Sequence changes in a minibinder against a NifU-like protein

The target is a NifU-like protein involved in Fe-S cluster formation, from Methylacidiphilum.

Target sequence: MGVIPTGSSVREEGKVHNSPLTLTMDIQDLYQEIILDHSRHPRNFGKPEGEFREAEGSNPSCGDSVRVFVKIGFPHQLIEDVHFLGRGCAICMASASLMTEVVRQKKVEEIKTLIENFQAFLTGKEKRNAEIPEELFPLKGVRQFPARVKCALLPWHALEKIIP
Starting minibinder sequence: QEELTEEEIDELFEAFEEVSRRLERFGNPEVDAYLRRFRRRLERFRRFYDRAGEGDEERLREQFRFLKREIRDIARFAERVERAIRRAQ

Modelled complex:
């Protein structure tokens, strides 16, 4: 009396998609470190020398304020250089810092689309084919805190005032 | 010396690859995707370095400094993950 074993087991076994290892690794923890780093060590921080276009933004409710400085190059109307000054919560500061990194060398017309896509990203309403720079992904956690969406958008709204 | 050297760039890449290997052992898809994206950022930085001309040195140094900081953030994250796994055992 014999029992025939079912099938040969040559497949890759032992992959556990919900292992304790998977549950202890959360990308949001890394994103929080990146946010804190940008808030404490803001990129392109300071008032630049030379001829820059400038705009301000403030949010009296939470005390956030920023000034954004942009140099637009001709004839291609690229963002050649961008800086900011500001005070505020970590989200506002990190958003401004990241903004200066992702808008450099983009065409002014691309910036308007980027602002719209970023606002949709922060509220979870992005369109299927909308793109944002991957450098902004650490700000995805803002979705869980609707009151902080304004903080994240403040530097971008100031930038929008500068561009034609 | 103020100019960024090729040796410094190579050390930056080596530091990243070391921490990337530590994290990839755990097989987390979101972390692995982030590491692939960061590697592409490092590759873009090397291309910028390769084509950079007069006047680019300050920007190169600044980008290098901030990439190095992010690698330290990744390393700190890796340490926390490894510590948490050891405690769960």
């Amino acid at each position: 009396m014999g029992v025939i074993p079912t099938g040969s087991s040559v497949r890759e076994e032992g992959k556990v998609h919900n292992s304790p290892l998977t549950l202890t690794m959360d990308i949001q923890d890394l994103y929080q470190e990146i946010i804190l780093d940008h808030s404490r060590h803001p990129r392109n921080f300071g008032k630049p020398e030379g001829e820059f276009r400038e705009a301000e933004g403030s949010n009296p409710s939470c005390g956030d304020s920023v000034r954004v400085f942009v140099k637009i190059g001709f004839p291609h109307q690229l963002i050649e250089d961008v800086h900011f000054l500001g005070r505020g919560c970590a989200i506002c500061m990190a958003s401004a810092s990241l903004m200066t990194e992702v808008v450099r060398q983009k065409k002014v017309e691309e910036i308007k689309t980027l602002i719209e896509n970023f606002q949709a990203f922060l509220t979870g309403k992005e369109k299927r084919n909308a793109e944002i720079p991957e450098e902004l992904f650490p700000l995805k956690g803002v979705r869980q805190f609707p009151a902080r969406v304004k903080c994240a958008l403040l530097p971008w709204h100031a930038l929008e005032k500068i561009i034609p | 010396q103020e100019e960024l050297t090729e040796e410094e760039i190579d050390e930056l890449f080596e530091a990243f690859e070391e921490v990337s290997r530590r994290l990839e052992r755990f097989g987390n898809p979101e972390v692995d995707a982030y590491l692939r994206r960061f590697r592409r950022r490092l590759e873009r930085f090397r291309r910028f370095y390769d084509r950079a001309g007069e006047g680019d040195e300050e920007r190169l140094r600044e980008q290098f400094r901030f990439l190095k900081r992010e690698i330290r953030d990744i390393a700190r994250f890796a340490e926390r993950v490894e510590r948490a796994i050891r405690r769960a055992q």

The structures and binding outcomes described here were all computed from predicted models and interface scores; none has been measured.

The first design combines p.Arg44His, p.Arg59Trp and p.Ile74Tyr, and is predicted to be strongly deleterious. In the starting sequence, Arg44 on the binder's second helix forms a salt bridge with target Glu135. On the third helix, Arg59 lies near target Arg104, a like charge, while Ile74 packs against target Leu30. The model of the variant is too uncertain to show what the new side chains touch, so the contacts cannot explain the loss or assign it to one replacement. The starting sequence remains the parent.

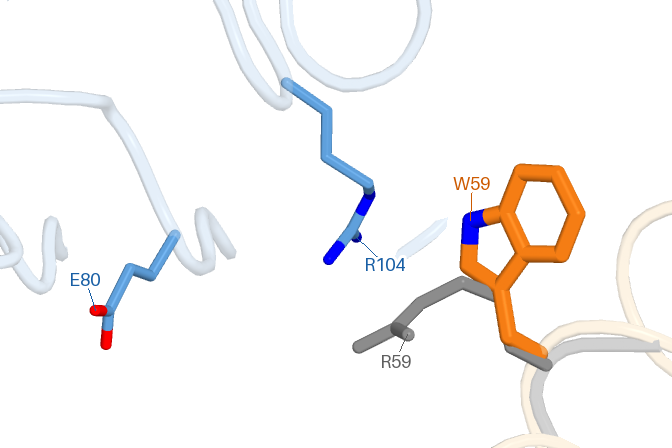
Binder p.Arg59Trp laid onto the parent pose, with the old side chain in gray, the new one in orange, and target Glu80 and Arg104 in blue. Here and below, any dashes link polar atoms that lie close in one sampled model; some don't hold up in repeat predictions, and the text doesn't count them.

p.Glu8Gly, p.Arg59Tyr and p.Phe66Asn come next, and together they are predicted to be beneficial. Residue 8, on the first helix, has no steady target contact before or after. On the third helix, Tyr59 now packs against target Arg104, where the parent arginine placed like charges together. Phe66 packs against target Arg43; Asn66 keeps that contact and adds a hydrogen bond to target Glu101. Removing the charge clash and gaining a polar partner may both help, although the pose shifts and Asn28 and Val31 lose their contacts with target Met25. All three replacements enter the parent sequence, with their separate shares unknown.

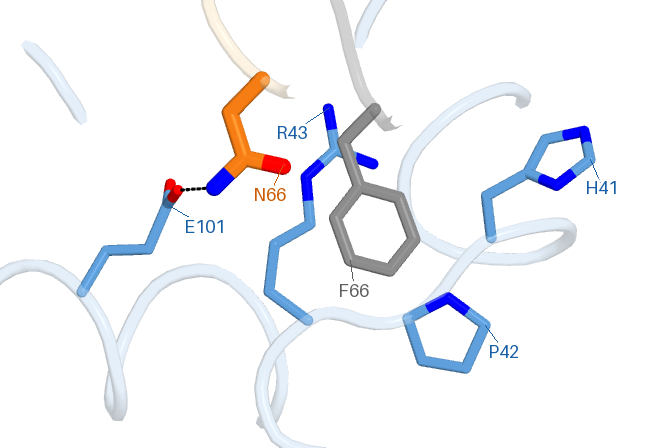
Binder p.Phe66Asn near target His41, Pro42, Arg43 and Glu101.

The next design carries p.Arg25Met, p.Phe77Leu and p.Gln89Ala. It is predicted to be strongly deleterious, and the parent is unchanged. Arg25 on the first helix and Gln89 at the chain's end have no steady target contact in the parent. Phe77, on the third helix, packs against target Met25, Asp29 and Leu30. Leucine is smaller and lacks the aromatic ring, so a poorer fill at this site is a plausible cause. The variant's pose is too uncertain to confirm it, and the replacements were not separated.

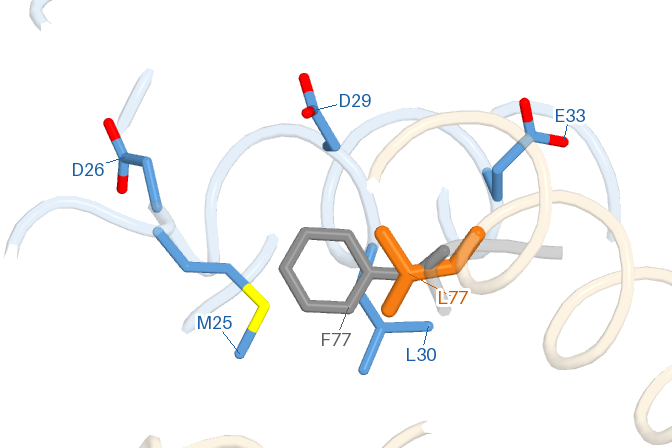
Binder p.Phe77Leu near target Met25, Asp26, Asp29, Leu30 and Glu33.

A single replacement follows, p.Asp73Leu on the third helix, and it is predicted to be beneficial. Asp73 packs among target Glu33, Ile34 and Asp37, with its negative charge close to that of Asp37. Leu73 touches the same residues without the charge. Relief of repulsion, together with a nonpolar side chain beside Ile34, probably accounts for the gain. The pose also shifts: Asn28 and Val31 regain contact with target Met25, while Arg80 loses its salt bridge with target Glu33. Because the replacement stands alone, the improvement belongs to it, and Leu73 joins the parent sequence.

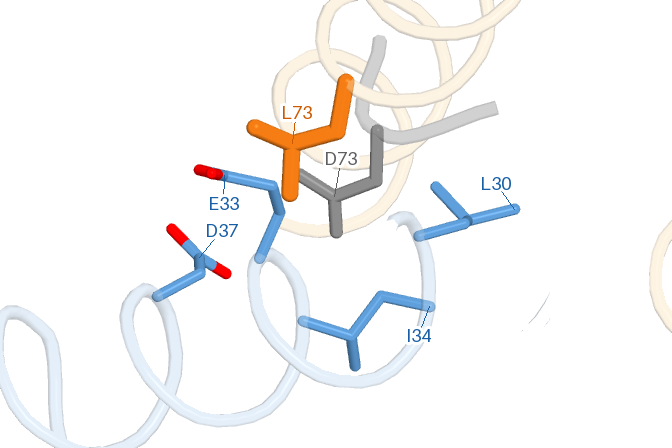
Binder p.Asp73Leu near target Leu30, Glu33, Ile34 and Asp37.

With p.Arg44Lys, p.Val81Asn and p.Ala88Val, the combined effect is predicted to be neutral, and the parent stays as it was. Arg44 forms salt bridges with target Glu134 and Glu135, whereas Lys44 makes no steady contact. On the third helix, Asn81 still packs against target Met25, as Val81 does, and Val88 gains a contact with target Leu21 that Ala88 lacks. The new nonpolar contact may offset the lost ionic one, but the grouped result cannot establish that.

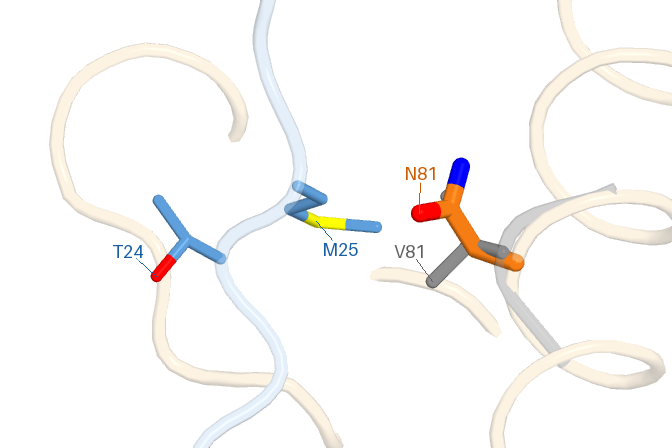
Binder p.Val81Asn near target Thr24 and Met25.

p.Arg37Lys, p.Arg69Val and p.Glu70Asp are then tried together, and the set is predicted to be deleterious. On the second helix, Lys37 still packs against target Glu134 and Phe137 but loses the hydrogen bond that Arg37 makes to target Tyr31. On the third helix, Arg69 forms a salt bridge with target Asp37 and packs against His41; Val69 keeps only slight contact with Asp37 and Arg43. Glu70 packs against target Ile34, while Asp70 instead brings a negative charge near Asp37. Valine cannot replace arginine's charge, a likely part of the loss, though the three effects are not isolated. None is carried forward.

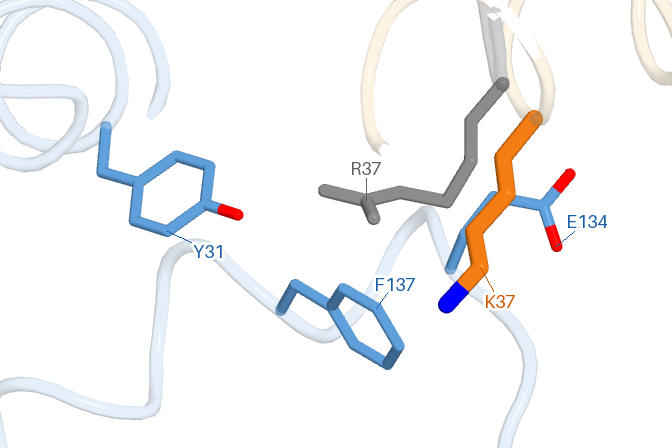
Binder p.Arg37Lys near target Tyr31, Glu134 and Phe137.

Two of those positions are revisited in p.Arg69Trp plus p.Glu70Phe plus p.Gln89Val, a design predicted to be strongly deleterious. Trp69 still packs against target His41 and forms a hydrogen bond to Asp37, but it cannot supply the positive charge of Arg69. Phe70 keeps the contact with target Ile34, and residue 89 remains without a steady partner. Elsewhere, Arg37, Arg40 and Ile74 lose target contacts. The missing salt bridge at position 69 is one likely contributor, but the grouping leaves its weight unknown. The parent sequence is retained.

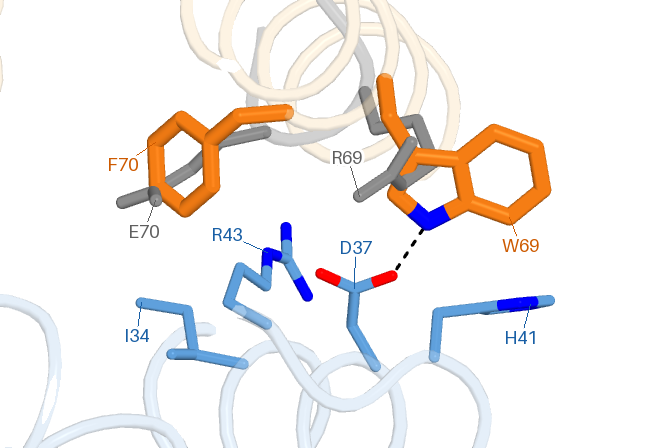
Binder p.Arg69Trp and p.Glu70Phe near target Ile34, Asp37, His41 and Arg43.

Then come p.Arg37His, p.Arg40Tyr and p.Ile85Val, which are jointly predicted to be beneficial. On the second helix, His37 gives up the hydrogen bond to target Tyr31 but packs against Glu134 and Glu135 and forms a hydrogen bond to Glu135. Tyr40 loses the salt bridge that Arg40 makes with Glu134. On the third helix, Val85 touches target Leu21 and Thr24 only lightly, where Ile85 packs against Leu21. With contacts both gained and lost, the interface does not clearly explain the improvement. The three replacements enter the parent sequence as a group.

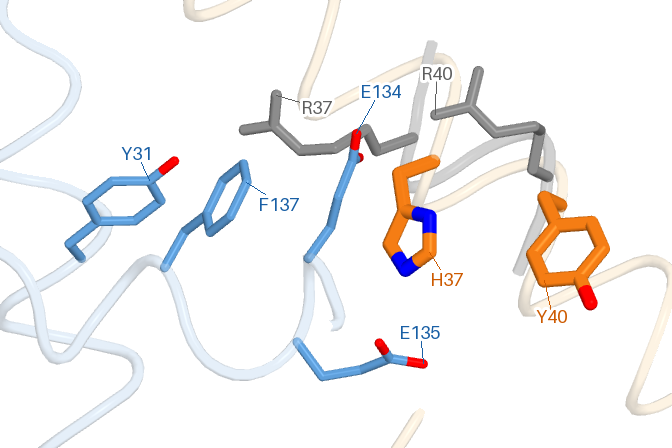
Binder p.Arg37His and p.Arg40Tyr near target Tyr31, Glu134, Glu135 and Phe137.

p.Glu30Arg, a lone change on the second helix, is predicted to be neutral. Glu30 packs against target Ile27, and Arg30 touches it only slightly. Reversing the charge matters little here, perhaps because neither side chain finds an oppositely charged partner. The parent keeps Glu30.

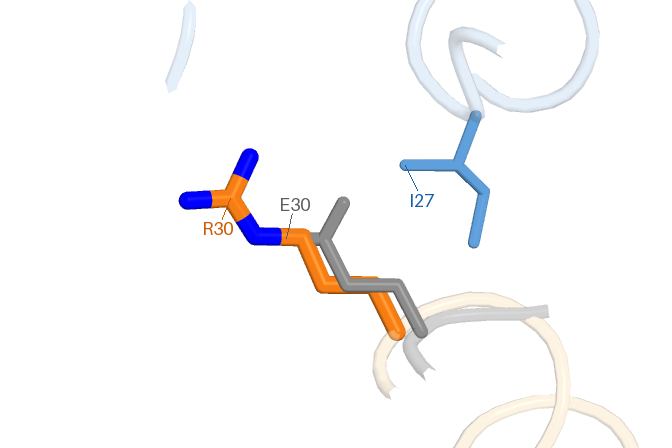
Binder p.Glu30Arg near target Ile27.

One position along the same helix, p.Val31Glu is also tested alone, and again the prediction is neutral. Val31 packs against target Met25 and Ile27; Glu31 makes only slight contact with them. The pose shifts, and binder Phe26 and Asn28 lose their contacts with Met25. An acid is a poor match for these nonpolar neighbors, so the contacts alone would suggest a loss, and they do not explain why none is predicted. Val31 stays in the parent.

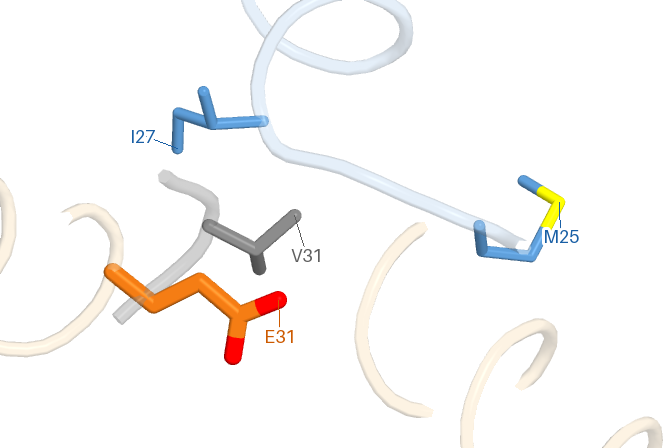
Binder p.Val31Glu near target Met25 and Ile27.

The third helix takes all the changes in p.Asn66His plus p.Glu70Tyr plus p.Ala84Gly, which is predicted to be deleterious. His66 still packs against target Arg43, as Asn66 does. Tyr70 retains the contact with target Ile34 and adds packing and a hydrogen bond to His38, while residue 84 touches Thr24 only faintly in either form. The listed contacts are kept or extended, so they do not account for the loss. The parent is unchanged.

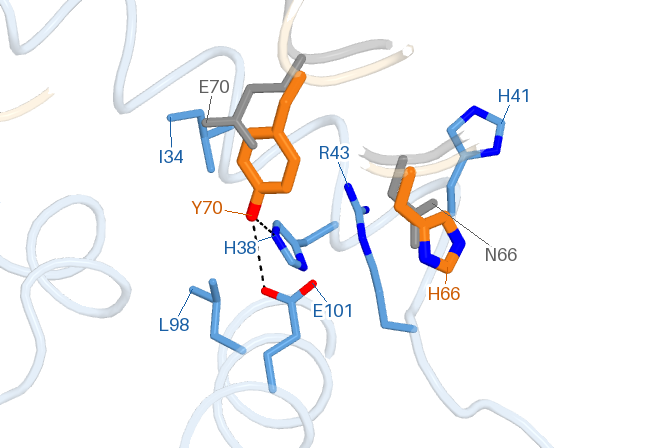
Binder p.Asn66His and p.Glu70Tyr near target Ile34, His38, Arg43 and Glu101, with His41 and Leu98 also drawn.

In the next design, p.Glu30Ile, p.Arg41His and p.Asn66Ala are combined, and the result is predicted to be strongly deleterious. Ile30 packs against target Ile27, much as Glu30 does. On the second helix, His41 only grazes target Glu135, which Arg41 packs against, and on the third, Ala66 only grazes Arg43. Shorter side chains at 41 and 66 plausibly weaken the edge of the interface, but their shares cannot be separated. The parent retains its residues at all three positions.

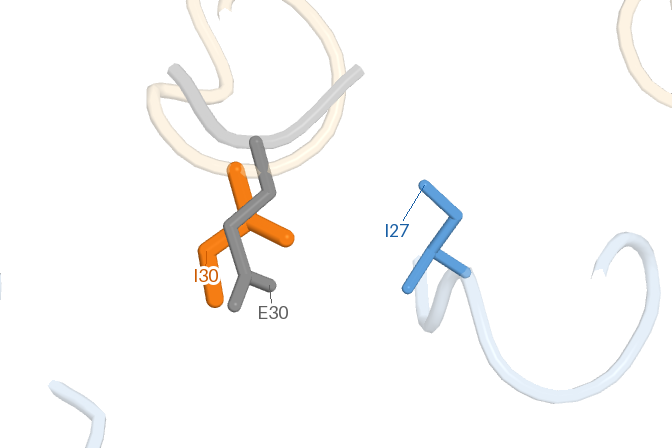
Binder p.Glu30Ile near target Ile27.

p.Glu70Asp, p.Leu73Met and p.Val81Thr, all on the third helix, are together predicted to be strongly deleterious. Asp70 loses the packing of Glu70 against target Ile34; it forms a salt bridge with Arg43 but also sits near the like charge of Asp37. Met73 keeps the contacts of Leu73 with Glu33, Ile34 and Asp37, and Thr81 still packs against Met25. The lost packing and nearby like charge at position 70 may contribute, but they do not clearly explain so large a drop. The parent sequence stands.

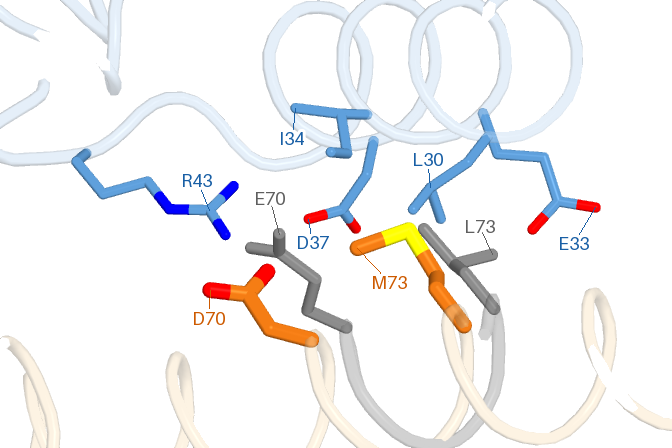
Binder p.Glu70Asp and p.Leu73Met near target Leu30, Glu33, Ile34, Asp37 and Arg43.

For p.Asn28Asp, p.Tyr34Phe and p.Lys68Arg, the prediction is neutral, and nothing is carried forward. In the loop before the second helix, Asn28 packs against target Met25 and hydrogen-bonds to its backbone; Asp28 keeps only the packing. Phe34 packs against target Ile27, Leu30 and Ile34 just as Tyr34 does, which suggests that the aromatic ring matters more there than the hydroxyl. Residue 68 has no steady target contact in either form.

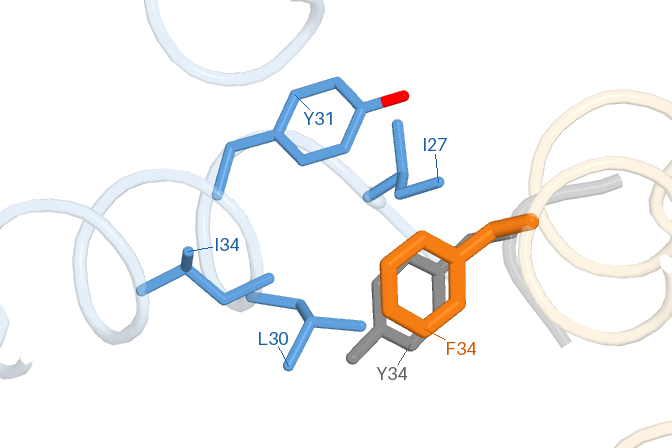
Binder p.Tyr34Phe near target Ile27, Leu30, Tyr31 and Ile34.

p.Phe26Val, p.Tyr59Arg and p.Ile74Thr form another design predicted to be neutral. On the first helix, Val26 keeps the contact with target Met25 but loses the one Phe26 makes with Leu21. Arg59 restores the like charge beside target Arg104, in place of the packing and hydrogen bond of Tyr59. Thr74 touches Leu30 only slightly, where Ile74 packs against it. These weaker contacts would suggest a loss, so the neutral prediction remains unexplained. The parent sequence is kept.

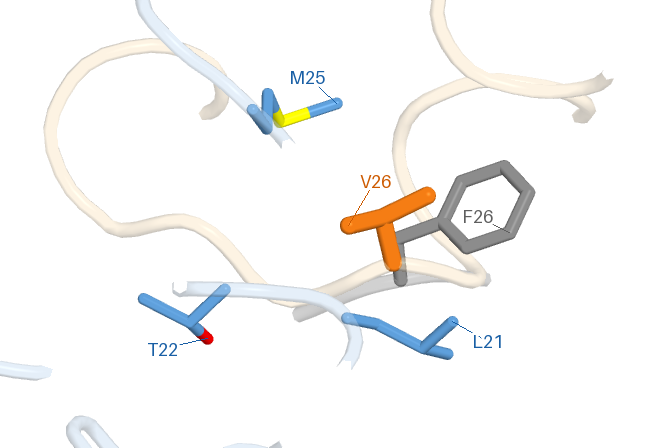
Binder p.Phe26Val near target Leu21, Thr22 and Met25.

The best design overall is therefore the parent reached with p.Arg37His, p.Arg40Tyr and p.Ile85Val, which also carries p.Glu8Gly, p.Arg59Tyr, p.Phe66Asn and p.Asp73Leu. Its predicted binding is far better than that of the starting sequence.

Final minibinder sequence: QEELTEEGIDELFEAFEEVSRRLERFGNPEVDAYLRHFRYRLERFRRFYDRAGEGDEEYLREQFRNLKREIRLIARFAERVERAVRRAQ

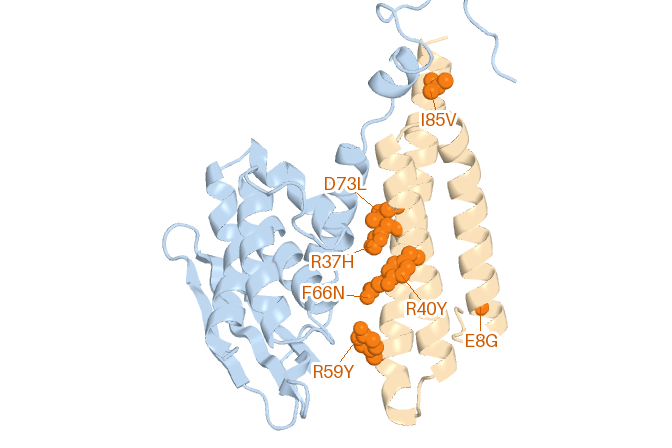
The whole final complex, with the target in pale blue, the binder in pale orange, and the side chains that differ from the start as orange spheres.

For this target, the predictions favor a nonpolar center bordered by matched charges. Binder Tyr34, Leu73, Ile74 and Phe77 cover target Leu30, Ile34 and their neighbors. Position 73 gives the clearest lesson: leucine is favored over aspartate, whose charge lies close to target Asp37. An aromatic ring suits position 34, and Phe77 is best kept, although its only replacement was tested in a group.

Around this center, Arg69 pairs with target Asp37 and Arg76 with Glu33. Valine and tryptophan at 69 both appear in losing groups, so keeping arginine is prudent. The same caution applies to Glu70, since aspartate, phenylalanine and tyrosine there all occur in unfavorable combinations. Histidine at 37 and asparagine at 66 belong to favorable groups, but their own contributions are unproven. Tyr59 suits target Arg104 chemically, yet a group restoring arginine is predicted to be neutral.

Positions 30 and 31 tolerate the single charged replacements tested. What the predictions most favor avoiding is an acidic side chain at 73, beside the target's own acids, and, more tentatively, the loss of positive charge at 69.